The starting design was a 74-residue minibinder that lay against cytochrome c from Thioclava through its first and third helices. Nothing was measured: all structures and effects on binding are model predictions.

Target sequence: MRKSLLALTFLLPATAVLAQSPEDAVKARQGYFEMLGAQMAVLGPMAQGKIDFDATKAQIATDNIAALAKVNVAPLFMEGTSTDDMADTKAKPEIWSNMELFGEKATAFHEAAAEISAAAGSLETLQPAVGKLGGSCKGCHDEFRAK

Starting binder: RRRKFDYDKDKLTIKDLINFSRDYQDEYGDTEEAIEELKEELEEIKEDVSDNKELVDNIDGLKYNLEMALDKLR

Predicted complex (target, then binder):
Amino acid sequence: MRKSLLALTFLLPATAVLAQSPEDAVKARQGYFEMLGAQMAVLGPMAQGKIDFDATKAQIATDNIAALAKVNVAPLFMEGTSTDDMADTKAKPEIWSNMELFGEKATAFHEAAAEISAAAGSLETLQPAVGKLGGSCKGCHDEFRAK
Amino acid sequence: RRRKFDYDKDKLTIKDLINFSRDYQDEYGDTEEAIEELKEELEEIKEDVSDNKELVDNIDGLKYNLEMALDKLR
Repeated sequence: MRKSLLALTFLLPATAVLAQSPEDAVKARQGYFEMLGAQMAVLGPMAQGKIDFDATKAQIATDNIAALAKVNVAPLFMEGTSTDDMADTKAKPEIWSNMELFGEKATAFHEAAAEISAAAGSLETLQPAVGKLGGSCKGCHDEFRAK
Repeated sequence: RRRKFDYDKDKLTIKDLINFSRDYQDEYGDTEEAIEELKEELEEIKEDVSDNKELVDNIDGLKYNLEMALDKLR
């Protein structure tokens, strides 16, 4: 009865958890950006006057963006997870060859996202904050997201 | 088809940009052609006000929303 050898199999999970797969990292960052996109789908039409301003819905969406901005997503951008390496991503290889510009775009996003919760109380404050956040999204996507 | 946006670049506001974009879409619809023409007009304005970071950021935000709308048409 060699049941003690099977216990060694259960002792490895902690070290295996530290070795994140490229595929799992890509799925995680895609989900993160989908959550952001869902918040923008609420705020964009309000800011443009296409739907009525709703302070409660705006506060929820802006608070969600502020919470998402606190997540450090950098570990999810593993090398070897670009469009050159995998079919199931839109991340361009330029992310890793131009990391200074990628960092600048990430900073612009974090700045816009950090201030957006305070802007949700009125349409007048929400409009410029949503514009700044949307501009940060476009600035990164133009350089680093494949069509 | 395209409506000319008449503005003084030194007095242009974010609200002016939002109203222009909305009014353009209300007048010409949300077809791929109309959205692409609106994006071109916004890009010309962006070049004209390129030293005003706040306006540039908000023009890019408007263009981002238009690009999302194009994705749904395609």

In binder helix 1, I14 rested against target P128, I18 against target Q48 and Q127, and R22 against target G49, while Q25 hydrogen-bonded to target loop residue K50. In binder helix 3, N58 met target G131, N65 met target Q48, and Y64 covered target G134, C137 and K138. Binder D60, K63 and E67 also surrounded that lysine, E67 forming a salt bridge. All substitutions below were in the binder.

## Round 1

Q25L+E67N ranked far worse than the starting design, the first incumbent. The variant could not be placed reliably on the target. Leucine cannot reproduce the hydrogen bond to target K50, nor asparagine the salt bridge to target K138, so either loss may have mattered.

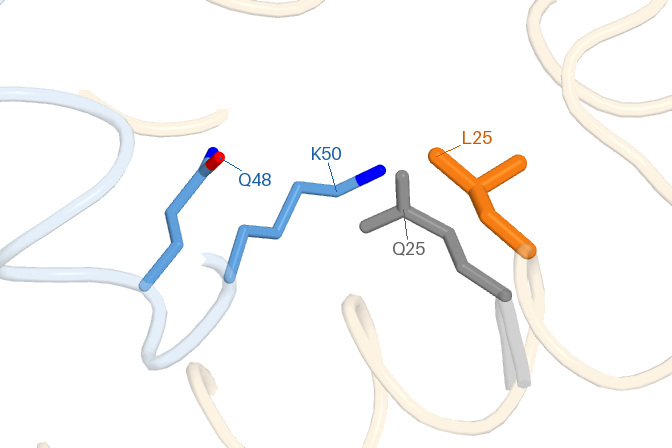
Q25L near target Q48 and K50, with the old side chain gray, the new one orange and target residues blue. Here and below, any dashes link polar atoms that lie close in one sampled model; a bond that most other predictions lack is treated as absent in the text.

## Round 2

Q25F+D57Q was a poorer predicted binder, and its placement was uncertain. Phenylalanine again removed the hydrogen-bonding group facing target K50. The effect could not be separated from neutralizing binder D57, which had grazed target G131, K132 and G135 from helix 3.

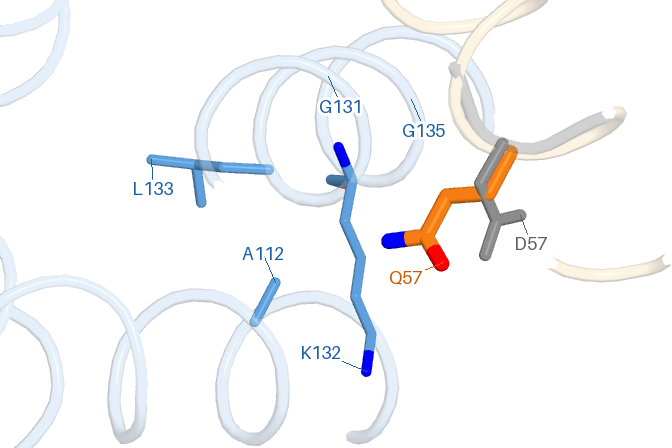
D57Q, laid onto the earlier design's pose, near target G131, K132 and G135.

## Round 3

I18V+D60L was predicted to be tolerated, ranking about level with the incumbent, which was retained. Valine, smaller but still branched and nonpolar, kept the contacts with target Q48 and Q127. Leucine lay against target K138 as aspartate had, suggesting that this contact did not require a negative charge.

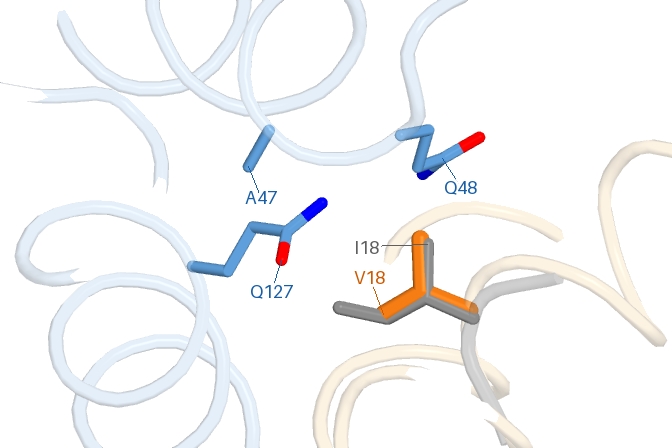
I18V beside target A47, Q48 and Q127.

## Round 4

I18Q+N58W ranked worse, and no dependable binding mode emerged. Glutamine made a nonpolar contact polar, while tryptophan added a large ring where binder N58 had met target G131. Poorer packing or crowding could have been responsible.

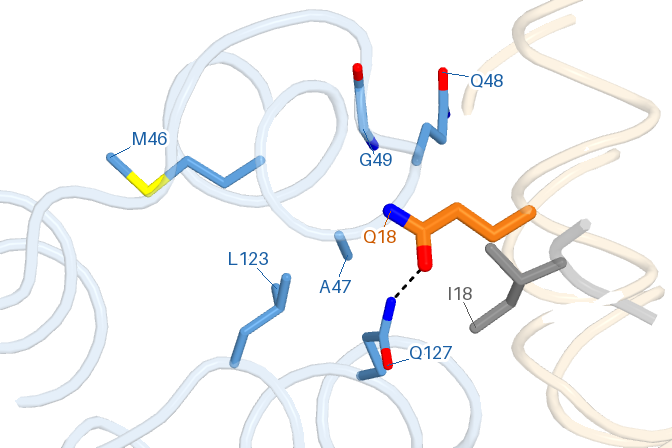
I18Q near target A47, Q48 and Q127.

## Round 5

D30E+K63L was predicted to be advantageous and became the incumbent. In a binder loop, D30 had scarcely reached target K50, whereas the longer glutamate formed a salt bridge with it. Leucine preserved the contact with target K138 without setting one positive charge beside another. Both changes plausibly helped.

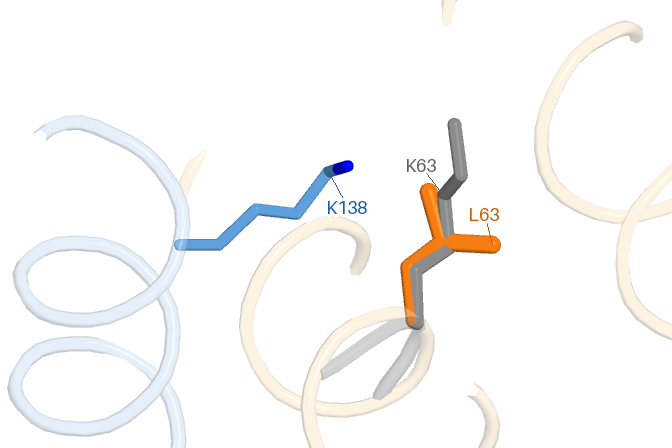
K63L beside target K138.

## Round 6

I14K+Y64F was predicted to be severely damaging. Lysine largely gave up the isoleucine's contact with target P128, a nonpolar ring ill suited to a charged partner. Phenylalanine kept the tyrosine's contacts, which by then included target H141, and added target M40. Elsewhere, binder N58 left target G131 and binder E67 lost its salt bridge. The contacts pointed toward I14K, although the missing hydroxyl could also have mattered.

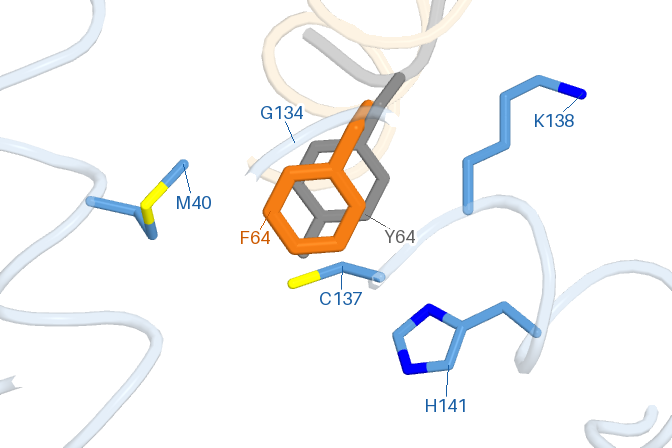
Y64F among target M40, G134, C137, K138 and H141.

## Round 7

N65F+L66S ranked far better and was carried forward. In the incumbent, binder N65 only brushed target G44 and Q48; phenylalanine settled against both and reached target M40 and V130. Binder Y64 gained target M40 while releasing K138 and H141. Neither residue at binder position 66 made lasting target contact, so covering this largely nonpolar patch was the likelier source of the gain.

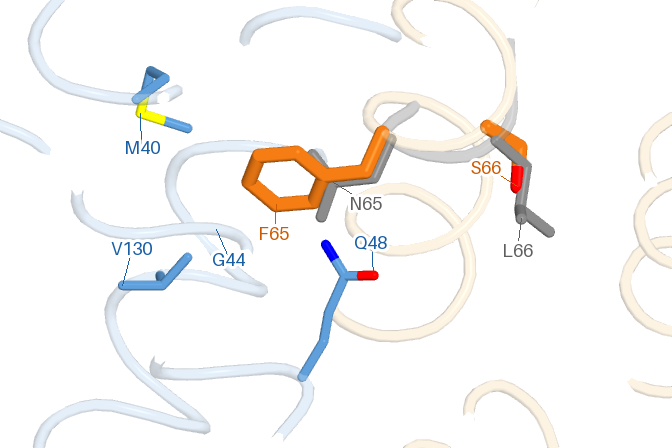
N65F+L66S with target M40, G44, Q48 and V130.

## Round 8

Q25W+E30I was predicted to destabilize the complex. Tryptophan leaned on target K50 without the glutamine's hydrogen bond, and isoleucine lost both the salt bridge and any sustained contact. Salt bridges from binder E67 and D71 to target K138 and R145, respectively, also disappeared. Target K50 appeared to prefer polar partners.

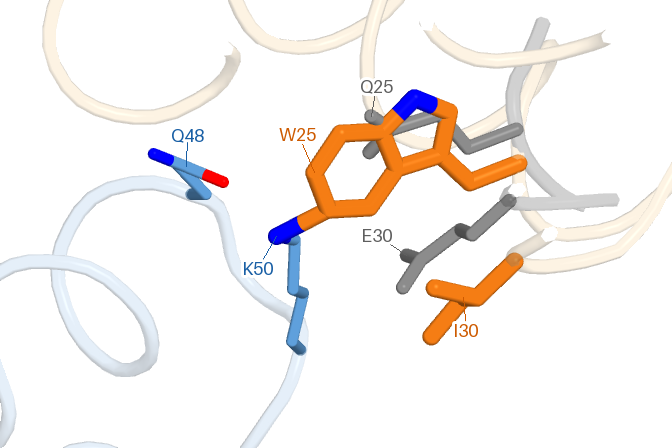
Q25W+E30I near target Q48 and K50.

## Round 9

D60P+L63F was a much poorer predicted binder, with no clear docking arrangement. Both original residues had flanked target K138. Proline lacks the backbone amide hydrogen needed within a helix and may have distorted helix 3, while phenylalanine may have crowded the site.

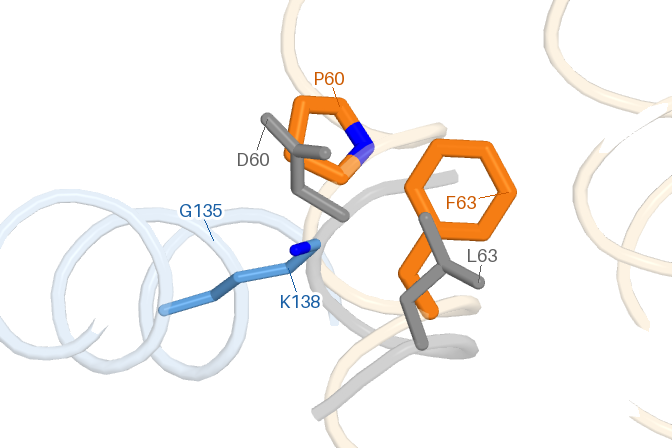
D60P+L63F near target G135 and K138.

## Round 10

E43Y+F65Y ranked about the same as the incumbent and was not adopted. From binder helix 2, Y43 hydrogen-bonded to target K138, which glutamate had hardly touched. Binder Y65 kept the phenylalanine's packing and added hydrogen bonds to the backbone of target M40 and G44. These bonds brought no net gain, perhaps because they only repaid the cost of removing water from polar groups.

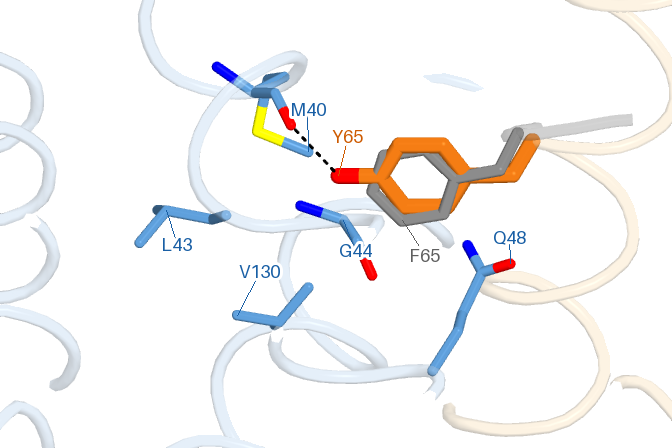
F65Y among target M40, G44, Q48 and V130.

## Round 11

D57E+M68E was predicted to stabilize the complex and replaced the incumbent. In helix 3, the longer E57 lay against target K132, which aspartate had only skimmed. Binder E68 turned methionine's marginal contact with target R145 into a salt bridge, and binder K46 no longer sat near the like-charged target K138. Better matching to this basic surface probably helped, though neither substitution was tested alone.

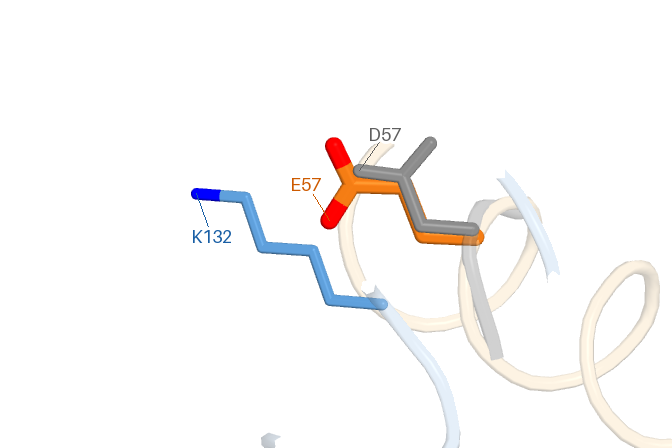
D57E beside target K132.

## Round 12

I18S+D60Q ranked far worse, and the binder's position was left unresolved. Small, polar serine probably could not replace isoleucine against target Q48 and Q127. Glutamine also removed a charge beside target K138, although leucine there had been tolerated in an earlier background.

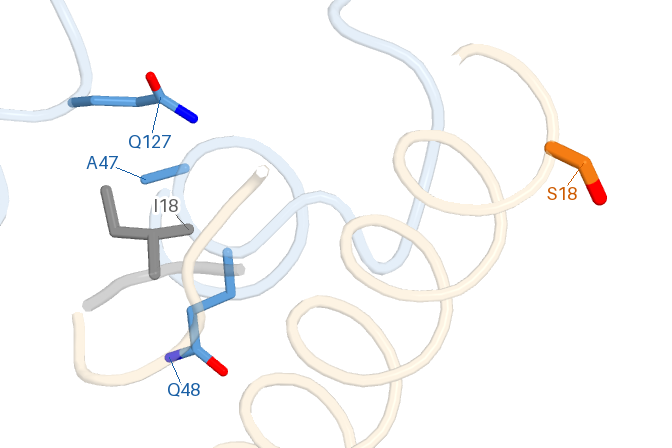
I18S, laid onto the earlier design's pose, near target A47, Q48 and Q127.

## Round 13

E57Y+Y64A was predicted to be strongly damaging. Binder Y57 maintained contact with target K132, and binder D60 gained target G135. Alanine, however, only grazed target G134 and K138, where the tyrosine ring had covered target M40, G134 and C137. That lost packing was the more evident explanation.

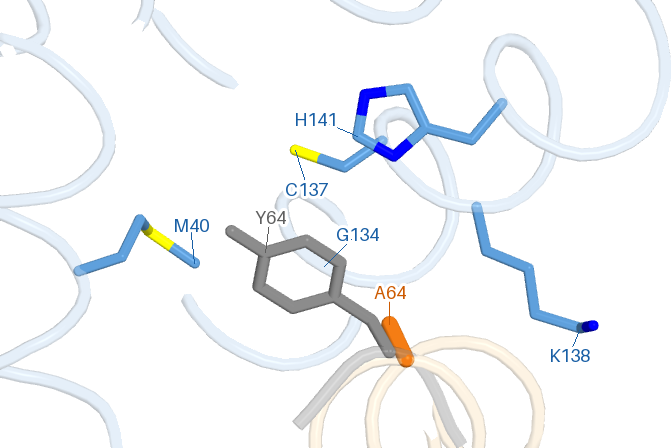
Y64A with target M40, G134, C137, K138 and H141.

## Round 14

I18P+R22D was a far poorer predicted binder. Neither new residue stayed in touch with the target, forfeiting contacts with its Q48, Q127 and G49, and binder Q25 lost its hydrogen bond to target K50. Proline may have bent helix 1, and the short aspartate lacked arginine's reach.

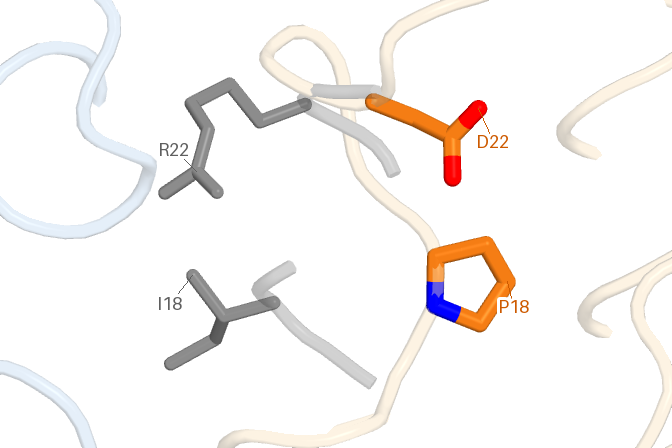
I18P+R22D, with the old binder laid onto the new pose and no target residue close enough to draw.

## Round 15

E43Q+D60M ranked much worse, and the complex could not be modelled with confidence. Each substitution removed a negative charge near target K138. Yet binder E43 had made little contact, and each position had tolerated a neutral residue before, so the contacts did not explain the size of the loss.

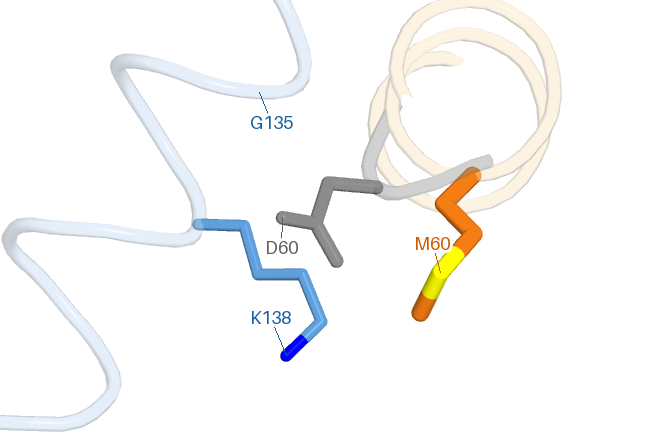
D60M near target G135 and K138.

## Round 16

G61N+E67Q was predicted to destabilize the complex greatly. Asparagine pressed against target V130, G131 and G134, where glycine had made only faint contacts, and glutamine lost the salt bridge to target K138. Binder D60 took over that bridge, but binder E57, Y64 and F65 lost target K132, G134 and Q48, respectively. A side chain at position 61 may have wedged the closely apposed helices apart.

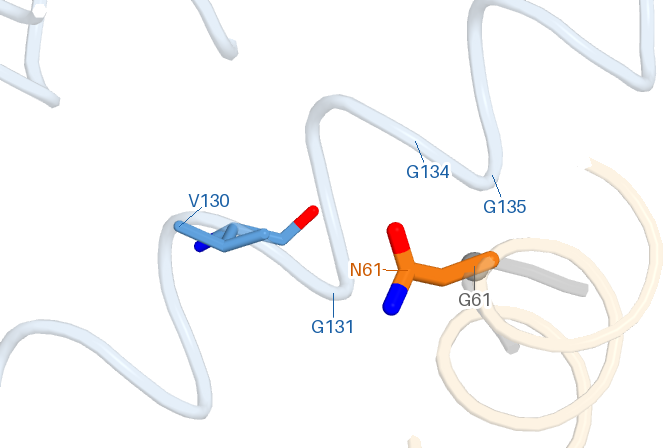
G61N against target V130, G131, G134 and G135.

## Round 17

L63Q+F65Q ranked worse. Binder Q63 still lay against target K138, but Q65 only skimmed target M40, G44 and Q48 and no longer reached V130. Binder E67 lost its salt bridge, and binder K46 again approached target K138. New contacts from binder D60 and L62 apparently did not compensate for these changes.

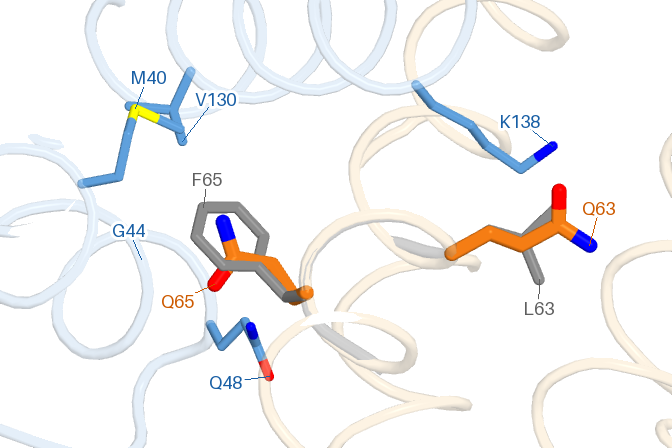
L63Q+F65Q with target M40, G44, Q48, V130 and K138.

## Final design and the target's preferences

The best design carried D30E+D57E+K63L+N65F+L66S+M68E. It ranked far better than the start, and its interface was predicted with confidence.

Final binder: RRRKFDYDKDKLTIKDLINFSRDYQDEYGETEEAIEELKEELEEIKEDVSDNKELVENIDGLLYFSEEALDKLR

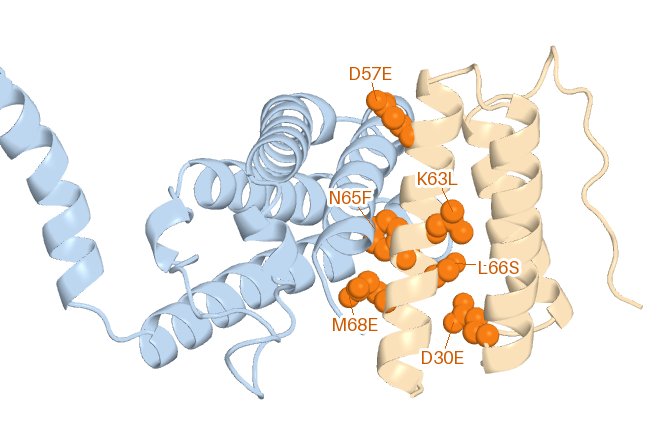
The final complex, with the target pale blue, the binder pale orange and side chains that differ from the start as orange spheres.

Because substitutions came in pairs, preferences at single positions remained inferences. The predictions favored two aromatic residues in binder helix 3: tyrosine at 64 over target M40, G134 and C137, and phenylalanine or tyrosine at 65 over target M40, G44, Q48 and V130. In helix 1, they favored isoleucine at 14 against target P128, isoleucine or valine at 18 against target Q48 and Q127, and retaining R22 beside target G49.

Around this core, the target's basic residues were best matched by binder Q25 and E30 at K50, E57 at K132, E67 at K138, and E68 and D71 at R145. Leucine at binder position 63 appeared to suit the flank of target K138, and aspartate remained the safest choice at 60.

The predictions argued against helical prolines, polar residues at binder position 18, hydrophobic replacements for Q25, neutralizing E67, enlarging G61 and removing either aromatic ring. Additional hydrogen bonds did not in themselves ensure a better predicted binder.